# A nanobody interface on a Gilvimarinus antitoxin-domain protein

The surface covered by this nanobody is a patch of short helices and connecting loops, where hydrophobic side chains lie among asparagines and charged residues. It belongs to an antitoxin Xre/MbcA/ParS-like toxin-binding domain-containing protein from Gilvimarinus. All structures and binding outcomes described here are computed, not measured.

Target sequence: MNRAAENILTRWGISPSDQRLILGVPESENAYEEKGEYIIAIDDALKRLFENPKNIDQFMTMKNYNPPFCGLRPIDLLLSGDIRDFKKAWLAINAVARGHL

Starting nanobody: QVQLQESGGGLVQAGGSLRLSCAASGGTISNYDIGWFRQAPGKEREFVAASRGSGGSTYYADSVRGRFTISRDNAKNTVYLEMNSLKPEDTAVYYCAASYNNSFPPFDDDWYDFWGQGTQVTVSS

The two are predicted to dock like this:
């Protein structure tokens, strides 16, 4: 059960309906748990990247012009429900959080 | 993480000019919004100028508009603040700051998480 991932999405301000689009449901997707792990990893990377809690909590819902977001909100990449888009978002944020680009 | 170092401050007569540099390492400045802020003794830190990492938009405080110019040199991973027609009230420590988040109000220093150590600018009358 990815309660931690759901709590993170709620803290980011994501509606319950959009949370279902992002994570899917446990019974119908073998990737449900993997998506949750990406959400947790993204949140961890945001906490390393930003010191300001507003930035940590709001980054995913504010437009970002860097690849792969290209003028969309980072959360919009996750709304597809495609695990490859989760990986793209995580790689971009984690790389900057580590300082190696 | 990106690290920033300002340079180019100093003492100048009123009406003079200076160019400040904000050199970045550990990150590519084209991925960051860059802002310049300043703080005079006994005053709050205030916004001076900003440059968006995407689209090239620039922003200036009213007190410096027309006198200061912010620019980027991506090849040198450096942002500049060209300051002309300097006044004694421009005396302050000048800081550059960066944010990977690039859709916030550029004058709001709460959104910048990476800060340089500052460089002193003193304008004598």
């Amino acid at each position: 059960m990815n309660r931690a991932a759901e709590n993170i999405l709620t803290r980011w301000g994501i509606s319950p309906s959009d949370q279902r689009l992002i994570l899917g449901v446990p019974e119908s997707e073998n990737a449900y748990e993997e998506k949750g792990e990406y959400i947790i990893a993204i949140d961890d990377a945001l906490k390393r990247l930003f010191e300001n809690p507003k930035n940590i909590d709001q980054f995913m819902t504010m437009k970002n012009y860097n690849p792969p977001f290209c003028g969309l909100r980072p959360i919009d990449l996750l709304l597809s429900g495609d695990i490859r888009d989760f990986k793209k978002a995580w790689l971009a944020i984690n790389a900057v959080a580590r300082g190696h680009l | 993480q990106v690290q920033l170092q300002e340079s180019g401050g100093g003492l100048v007569q009123a009406g003079g000019s200076l160019r400040l540099s904000c050199a970045a390492s550990g990150g590519t400045i084209s991925n960051y919004d860059i802002g310049w802020f300043r703080q005079a003794p006994g005053k709050e830190r205030e916004f001076v100028a900003a440059s968006r990492g995407s689209g090239g938009s620039t922003y200036y405080a009213d007190s410096v508009r027309g006198r200061f110019t912010i620019s980027r040199d991506n090849a040198k991973n450096t942002v500049y603040l060209e300051m002309n027609s300097l006044k004694p009230e421009d005396t302050a420590v000048y800081y550059c700051a960066a944010s990977y988040n690039n859709s916030f109000p550029p004058f709001d220093d709460d959104w910048y998480d990476f800060w340089g150590q500052g460089t002193q600018v003193t304008v004598s009358s």

Numbering is sequential along each chain and follows no antibody scheme. The starting nanobody engages the target mainly through CDR3, with further contacts from CDR1, CDR2 and its N-terminus. Every substitution is in the nanobody, and each round is compared with the reference, the best design up to that point.

## CDR3 across the target face

In round 1, Y100K is predicted to be severely damaging. The original CDR3 tyrosine rests against target L49, F59, N66 and V96, and its backbone hydrogen-bonds to target N64. The lysine variant cannot be placed reliably, probably because a charged, flexible chain is a poor substitute for a ring in this largely hydrophobic site.

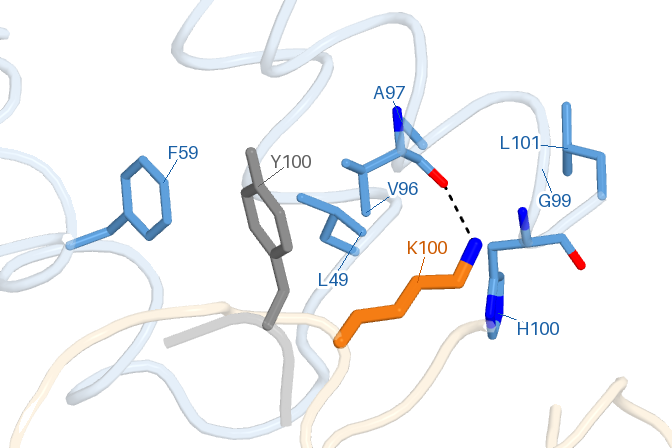
Y100K beside target L49, F59 and V96, with the old side chain in gray, the new one in orange and target residues in blue. Each close-up shows one of several predicted models, with close polar atoms joined by dashes; the text counts only contacts that most of the models share.

Round 2 tests N102R, and predicted affinity is much lower. The asparagine lies along target N64 and Y65 and hydrogen-bonds to the Y65 backbone. Arginine leaves the binding mode uncertain, perhaps because it is too long to reproduce that close polar fit.

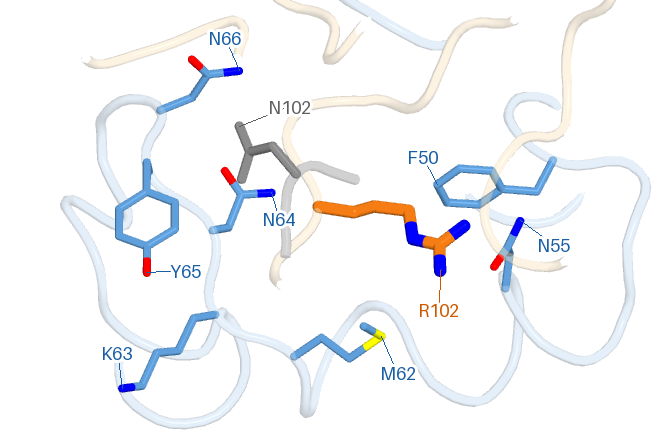
N102R with target K63, N64, Y65 and N66.

D113R, in round 3, is predicted to destabilize the complex strongly. The CDR3 aspartate touches target F50 and forms hydrogen bonds with target N55 and the E51 backbone. No dependable arrangement emerges with arginine, which lacks the short carboxylate that presumably accepts those bonds.

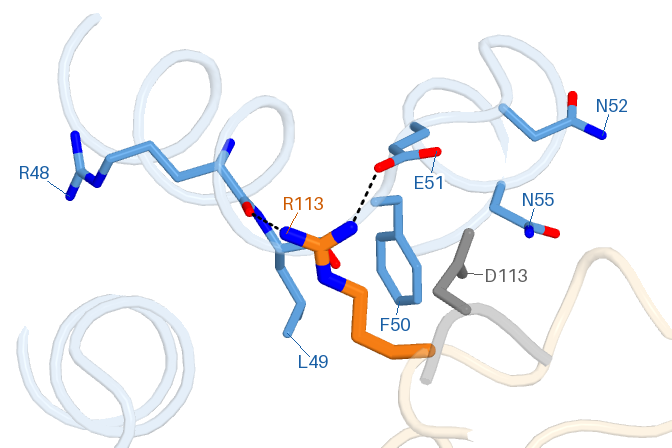
D113R with target F50, E51 and N55.

Round 4 combines Y100D + N102S and is predicted to be highly damaging, leaving the docking unresolved. Aspartate brings a charge to the site lined by target L49, F59 and V96, while serine may be too short to reach the target Y65 backbone. Their separate effects are unknown.

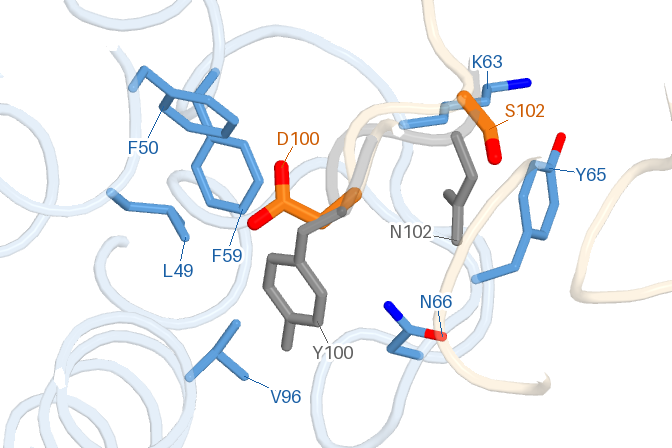
Y100D + N102S laid onto the earlier design's pose, near target L49, F59, Y65 and V96.

## CDR1 and the polar contacts of CDR3

With N31D in round 5, predicted affinity is lower. This CDR1 residue uses its backbone to hydrogen-bond to target N66, which aspartate could also do in principle, yet the variant's placement is doubtful. The contact does not explain the loss, although the added negative charge may be unwelcome here.

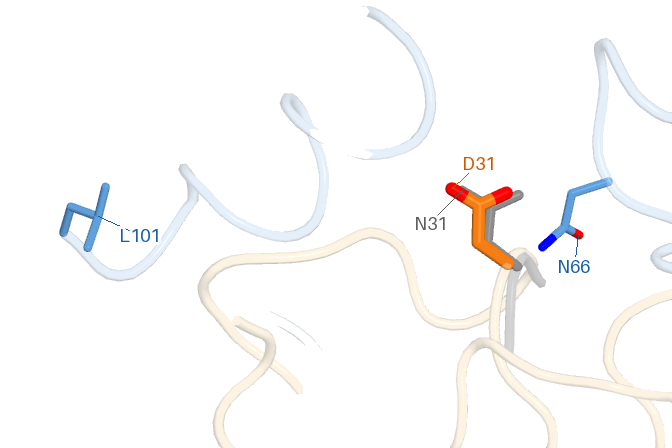
N31D with target N66 and L101.

The round 6 pair, D110L + D113G, is predicted to destabilize the complex greatly. In the reference, the D110 backbone bonds to target N52, and D113 engages target F50, E51 and N55. The variant has no well-defined position on the target. Losing the D113 side chain is a plausible cause, but D110L may contribute.

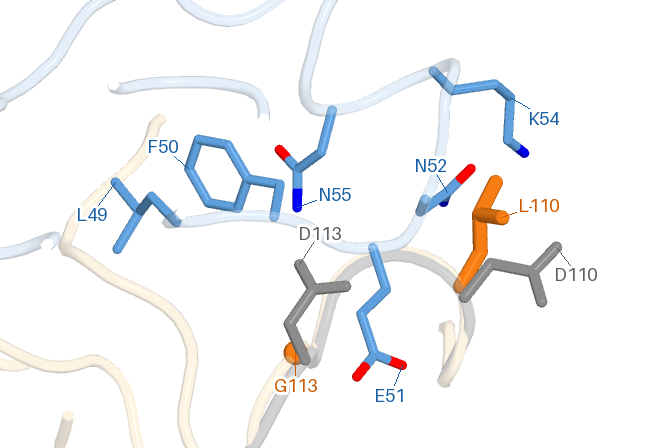
D110L + D113G laid onto the earlier design's pose, near target F50, E51, N52 and N55.

Round 7 introduces S103G, which is predicted to be very damaging. The serine hydrogen-bonds to the backbone of target K63, and without it the model settles on no credible complex. Glycine removes a hydroxyl and adds flexibility, either of which could unsettle this part of CDR3.

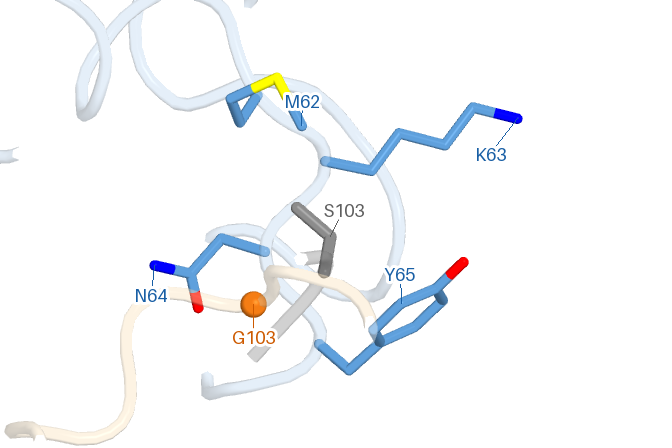
S103G with target M62, K63, N64 and Y65.

## CDR3 beside the target's M62–N66 loop

For N102M in round 8, predicted affinity is far lower, and the docking is again uncertain. Methionine could in principle lie against target N64 and Y65, but it cannot replace the amide's hydrogen bond to the Y65 backbone. Nonpolar contact alone appears insufficient.

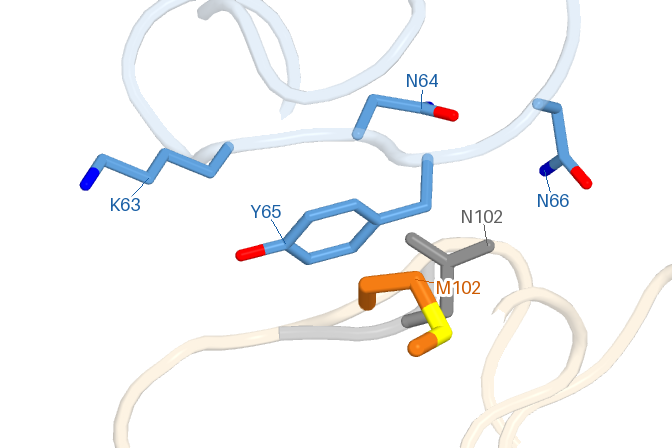
N102M with target N64, Y65 and N66.

In round 9, N102H is predicted to destabilize the complex markedly. Histidine can donate and accept hydrogen bonds, yet it yields no trustworthy fit against target N64 and Y65. This suggests that the size and geometry of asparagine matter as well as its polarity.

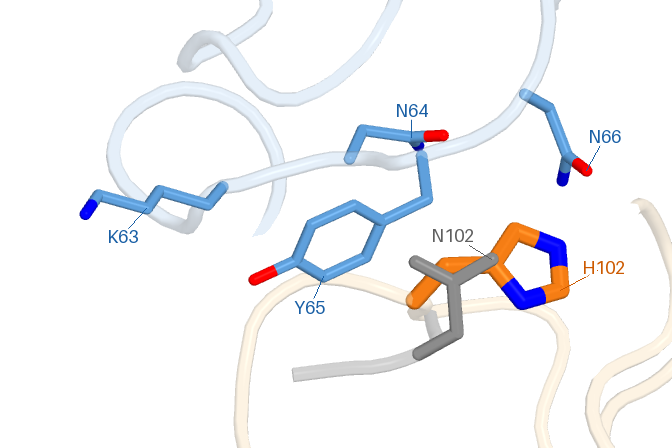
N102H with target K63, N64 and Y65.

F104Y, in round 10, is predicted to be damaging. The phenylalanine only grazes target M62, yet adding a hydroxyl makes the whole placement unreliable. So marginal a contact offers little explanation, though a larger, more polar ring may suit the spot less well.

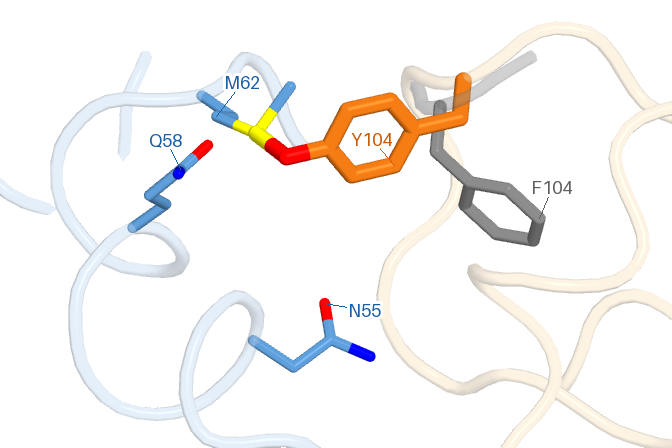
F104Y with target N55, Q58 and M62.

## CDR3 along the target's L49–N55 stretch

Round 11 makes W111S, and predicted affinity falls sharply. The tryptophan spreads over target K54, N55 and M62, while its backbone hydrogen-bonds to N55. The serine variant has no convincing bound position, probably because so small a side chain cannot cover that surface.

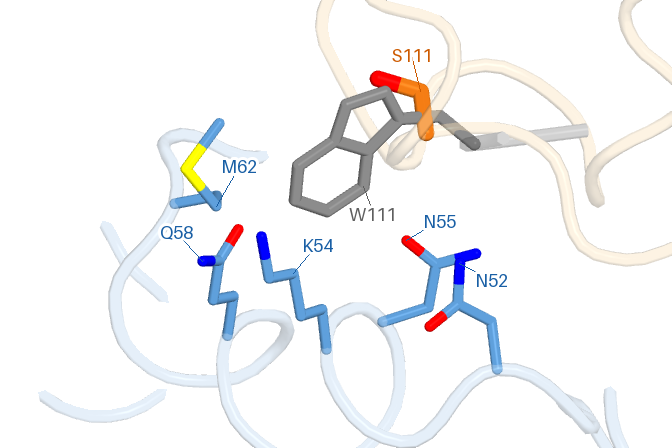
W111S with target K54, N55, Q58 and M62.

N102W + D110L, in round 12, is predicted to be severely damaging and leaves the binding mode undefined. Tryptophan replaces the compact amide beside target N64 and Y65, and leucine replaces the aspartate whose backbone meets target N52. Earlier results make position 102 a likely cause, but D110L is never tested alone.

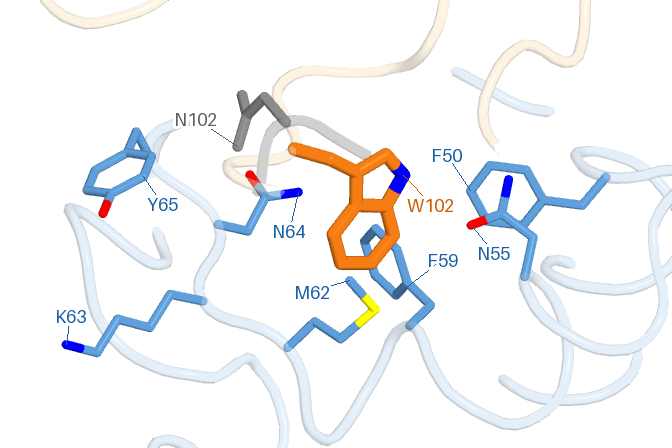
N102W laid onto the earlier design's pose, near target M62, K63, N64 and Y65.

In round 13, F114K is predicted to be advantageous. The phenylalanine at the end of CDR3 leans on target L49, whereas the lysine forms a salt bridge with target E51. Elsewhere, nanobody Y32 gains contact with target V96 and nanobody Y100 with target F50. Charge pairing and these adjustments seem to outweigh the lost hydrophobic contact, and the variant becomes the reference.

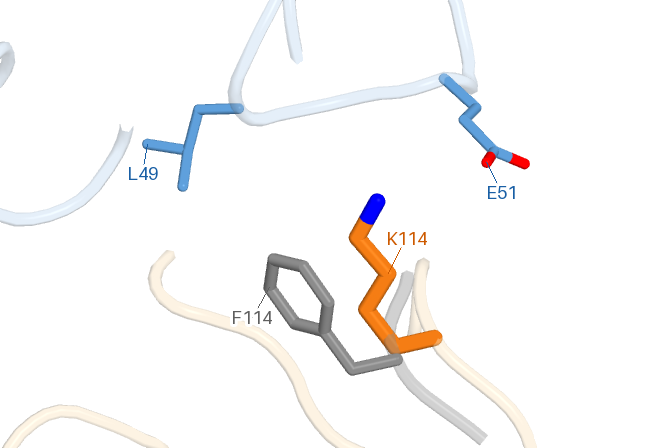
F114K with target L49 and E51.

## CDR1 and CDR3 around target N66

N31Y, in round 14, is predicted to stabilize the complex. Tyrosine keeps the backbone hydrogen bond to target N66 and also settles against target N66 and L101, while nanobody T28 gains a backbone-to-backbone bond with L101. A neutral ring apparently covers surface that the smaller asparagine and aspartate cannot. N31Y joins F114K in the reference.

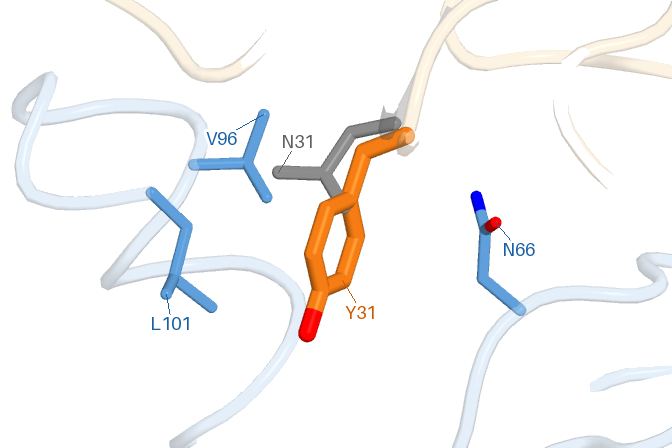
N31Y with target N66, V96 and L101.

Round 15 brings Y100R, with much lower predicted affinity. The tyrosine now contacts target L49, F50, F59, N66 and V96, and arginine gives no reliable complex. Its flat guanidinium group is still charged, so the result agrees with the lysine variant in suggesting that this site prefers a neutral ring.

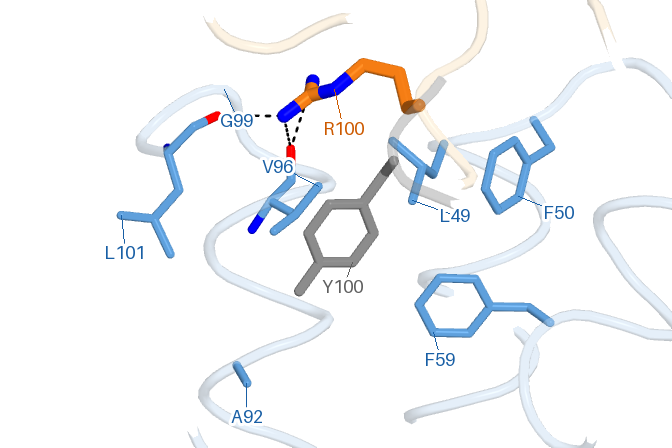
Y100R with target L49, F50, F59 and V96.

In round 16, N102F is predicted to destabilize the complex substantially. Phenylalanine cannot bond to the target Y65 backbone as asparagine does, and the variant's position is uncertain. Any stacking it might offer against Y65 does not appear to compensate.

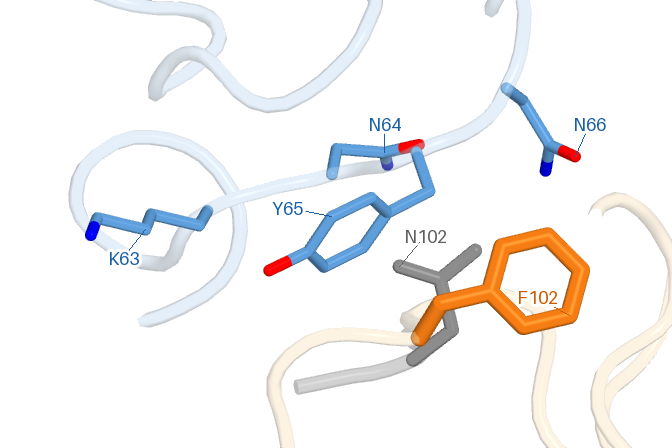
N102F with target N64, Y65 and N66.

## The rim of the interface

K114I, in round 17, is predicted to be damaging. The salt bridge to target E51 disappears, and isoleucine finds no lasting contact with the target. Nanobody Q1 gains a hydrogen bond to the target L49 backbone, but this seems not to offset the lost charge pair. Lysine is retained.

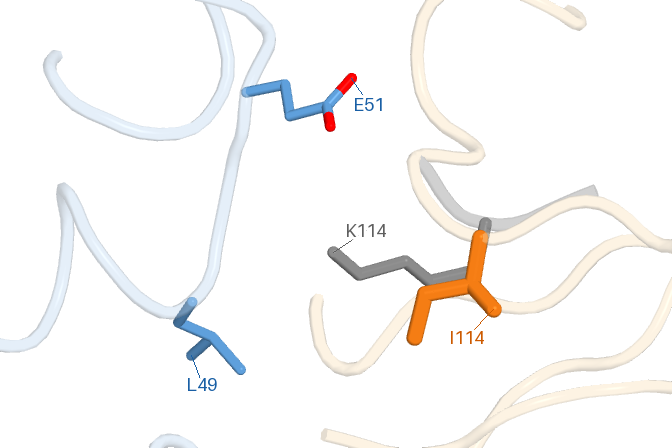
K114I with target L49 and E51.

Round 18 changes CDR2 with S54M, which is predicted to be tolerated, with essentially no change. Serine touches target Y65, and methionine reaches both Y65 and N66. Meanwhile, nanobody D113 comes close to the like-charged target E51, which may cancel any benefit. The reference keeps serine.

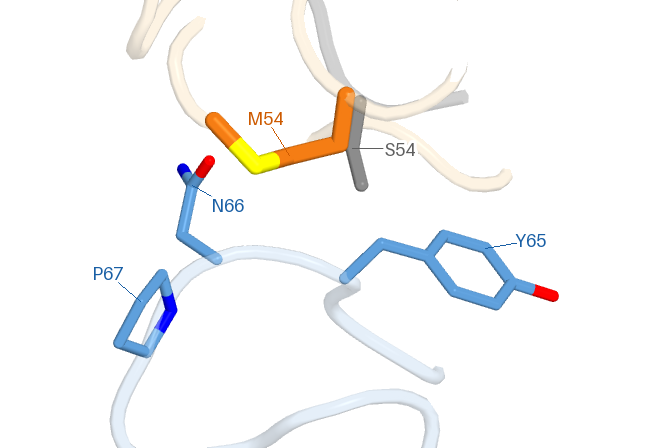
S54M with target Y65, N66 and P67.

With F104V + P106V in round 19, predicted affinity is higher. V104 sits against target M62, which phenylalanine only brushes, while position 106 has no persistent target contact before or after. Nanobody N102 gains a hydrogen bond to target N66, although nanobody Y100 loses contact with N66 and nanobody N101 with target M62. CDR3 may be seated slightly differently, but neither substitution can be credited alone. Both are carried forward.

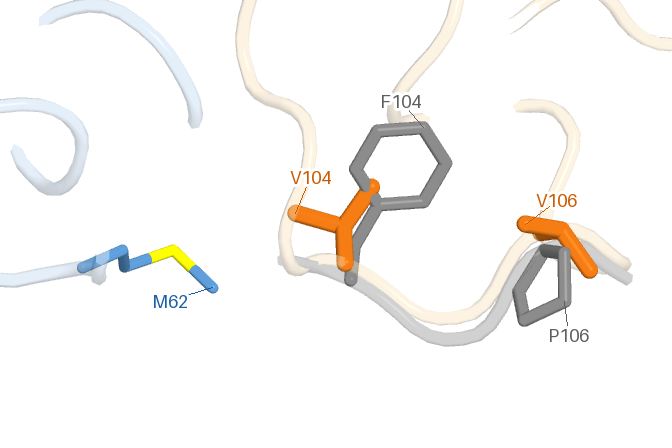
F104V + P106V with target M62.

## The resulting complex

The best design carries N31Y + F104V + P106V + F114K. Its predicted affinity is much higher than that of the starting nanobody, and its interface is modelled with confidence.

Final nanobody: QVQLQESGGGLVQAGGSLRLSCAASGGTISYYDIGWFRQAPGKEREFVAASRGSGGSTYYADSVRGRFTISRDNAKNTVYLEMNSLKPEDTAVYYCAASYNNSVPVFDDDWYDKWGQGTQVTVSS

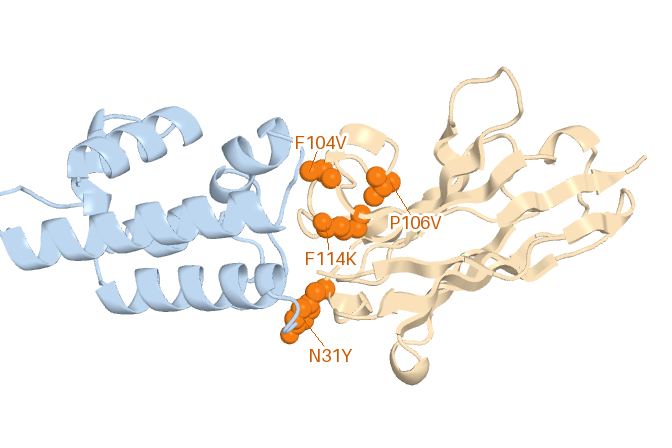
The whole final complex, with the target in pale blue, the nanobody in pale orange and side chains that differ from the start as orange spheres.

## What the target wants from a binder

The predictions favor preserving the core of CDR3. Nanobody Y100 supplies a neutral aromatic ring for target L49, F50, F59 and V96, and W111 a broad ring over target K54, N55 and M62. Short polar side chains complete the fit: N102 bonds to target Y65 and N66, S103 to the target K63 backbone, and D113 to target N55 and the E51 backbone. Nanobody N101 bonds to target N55, and D110 pairs with target K54 in the final model, though neither is probed alone.

Around that core, the predictions favor tyrosine at nanobody position 31, against target N66 and L101, and valine at 104, beside target M62, when accompanied by valine at 106. Lysine is preferred at 114, although its salt bridge to target E51 is not among the final model's contacts. Position 54 accepts serine or methionine about equally.

The predictions argue against charge at nanobody position 100, any of the tested replacements for N102, glycine at 103, a small side chain at 111 and charge reversal at 113. Aspartate at 31, tyrosine at 104 and isoleucine at 114 carry smaller but clear predicted costs.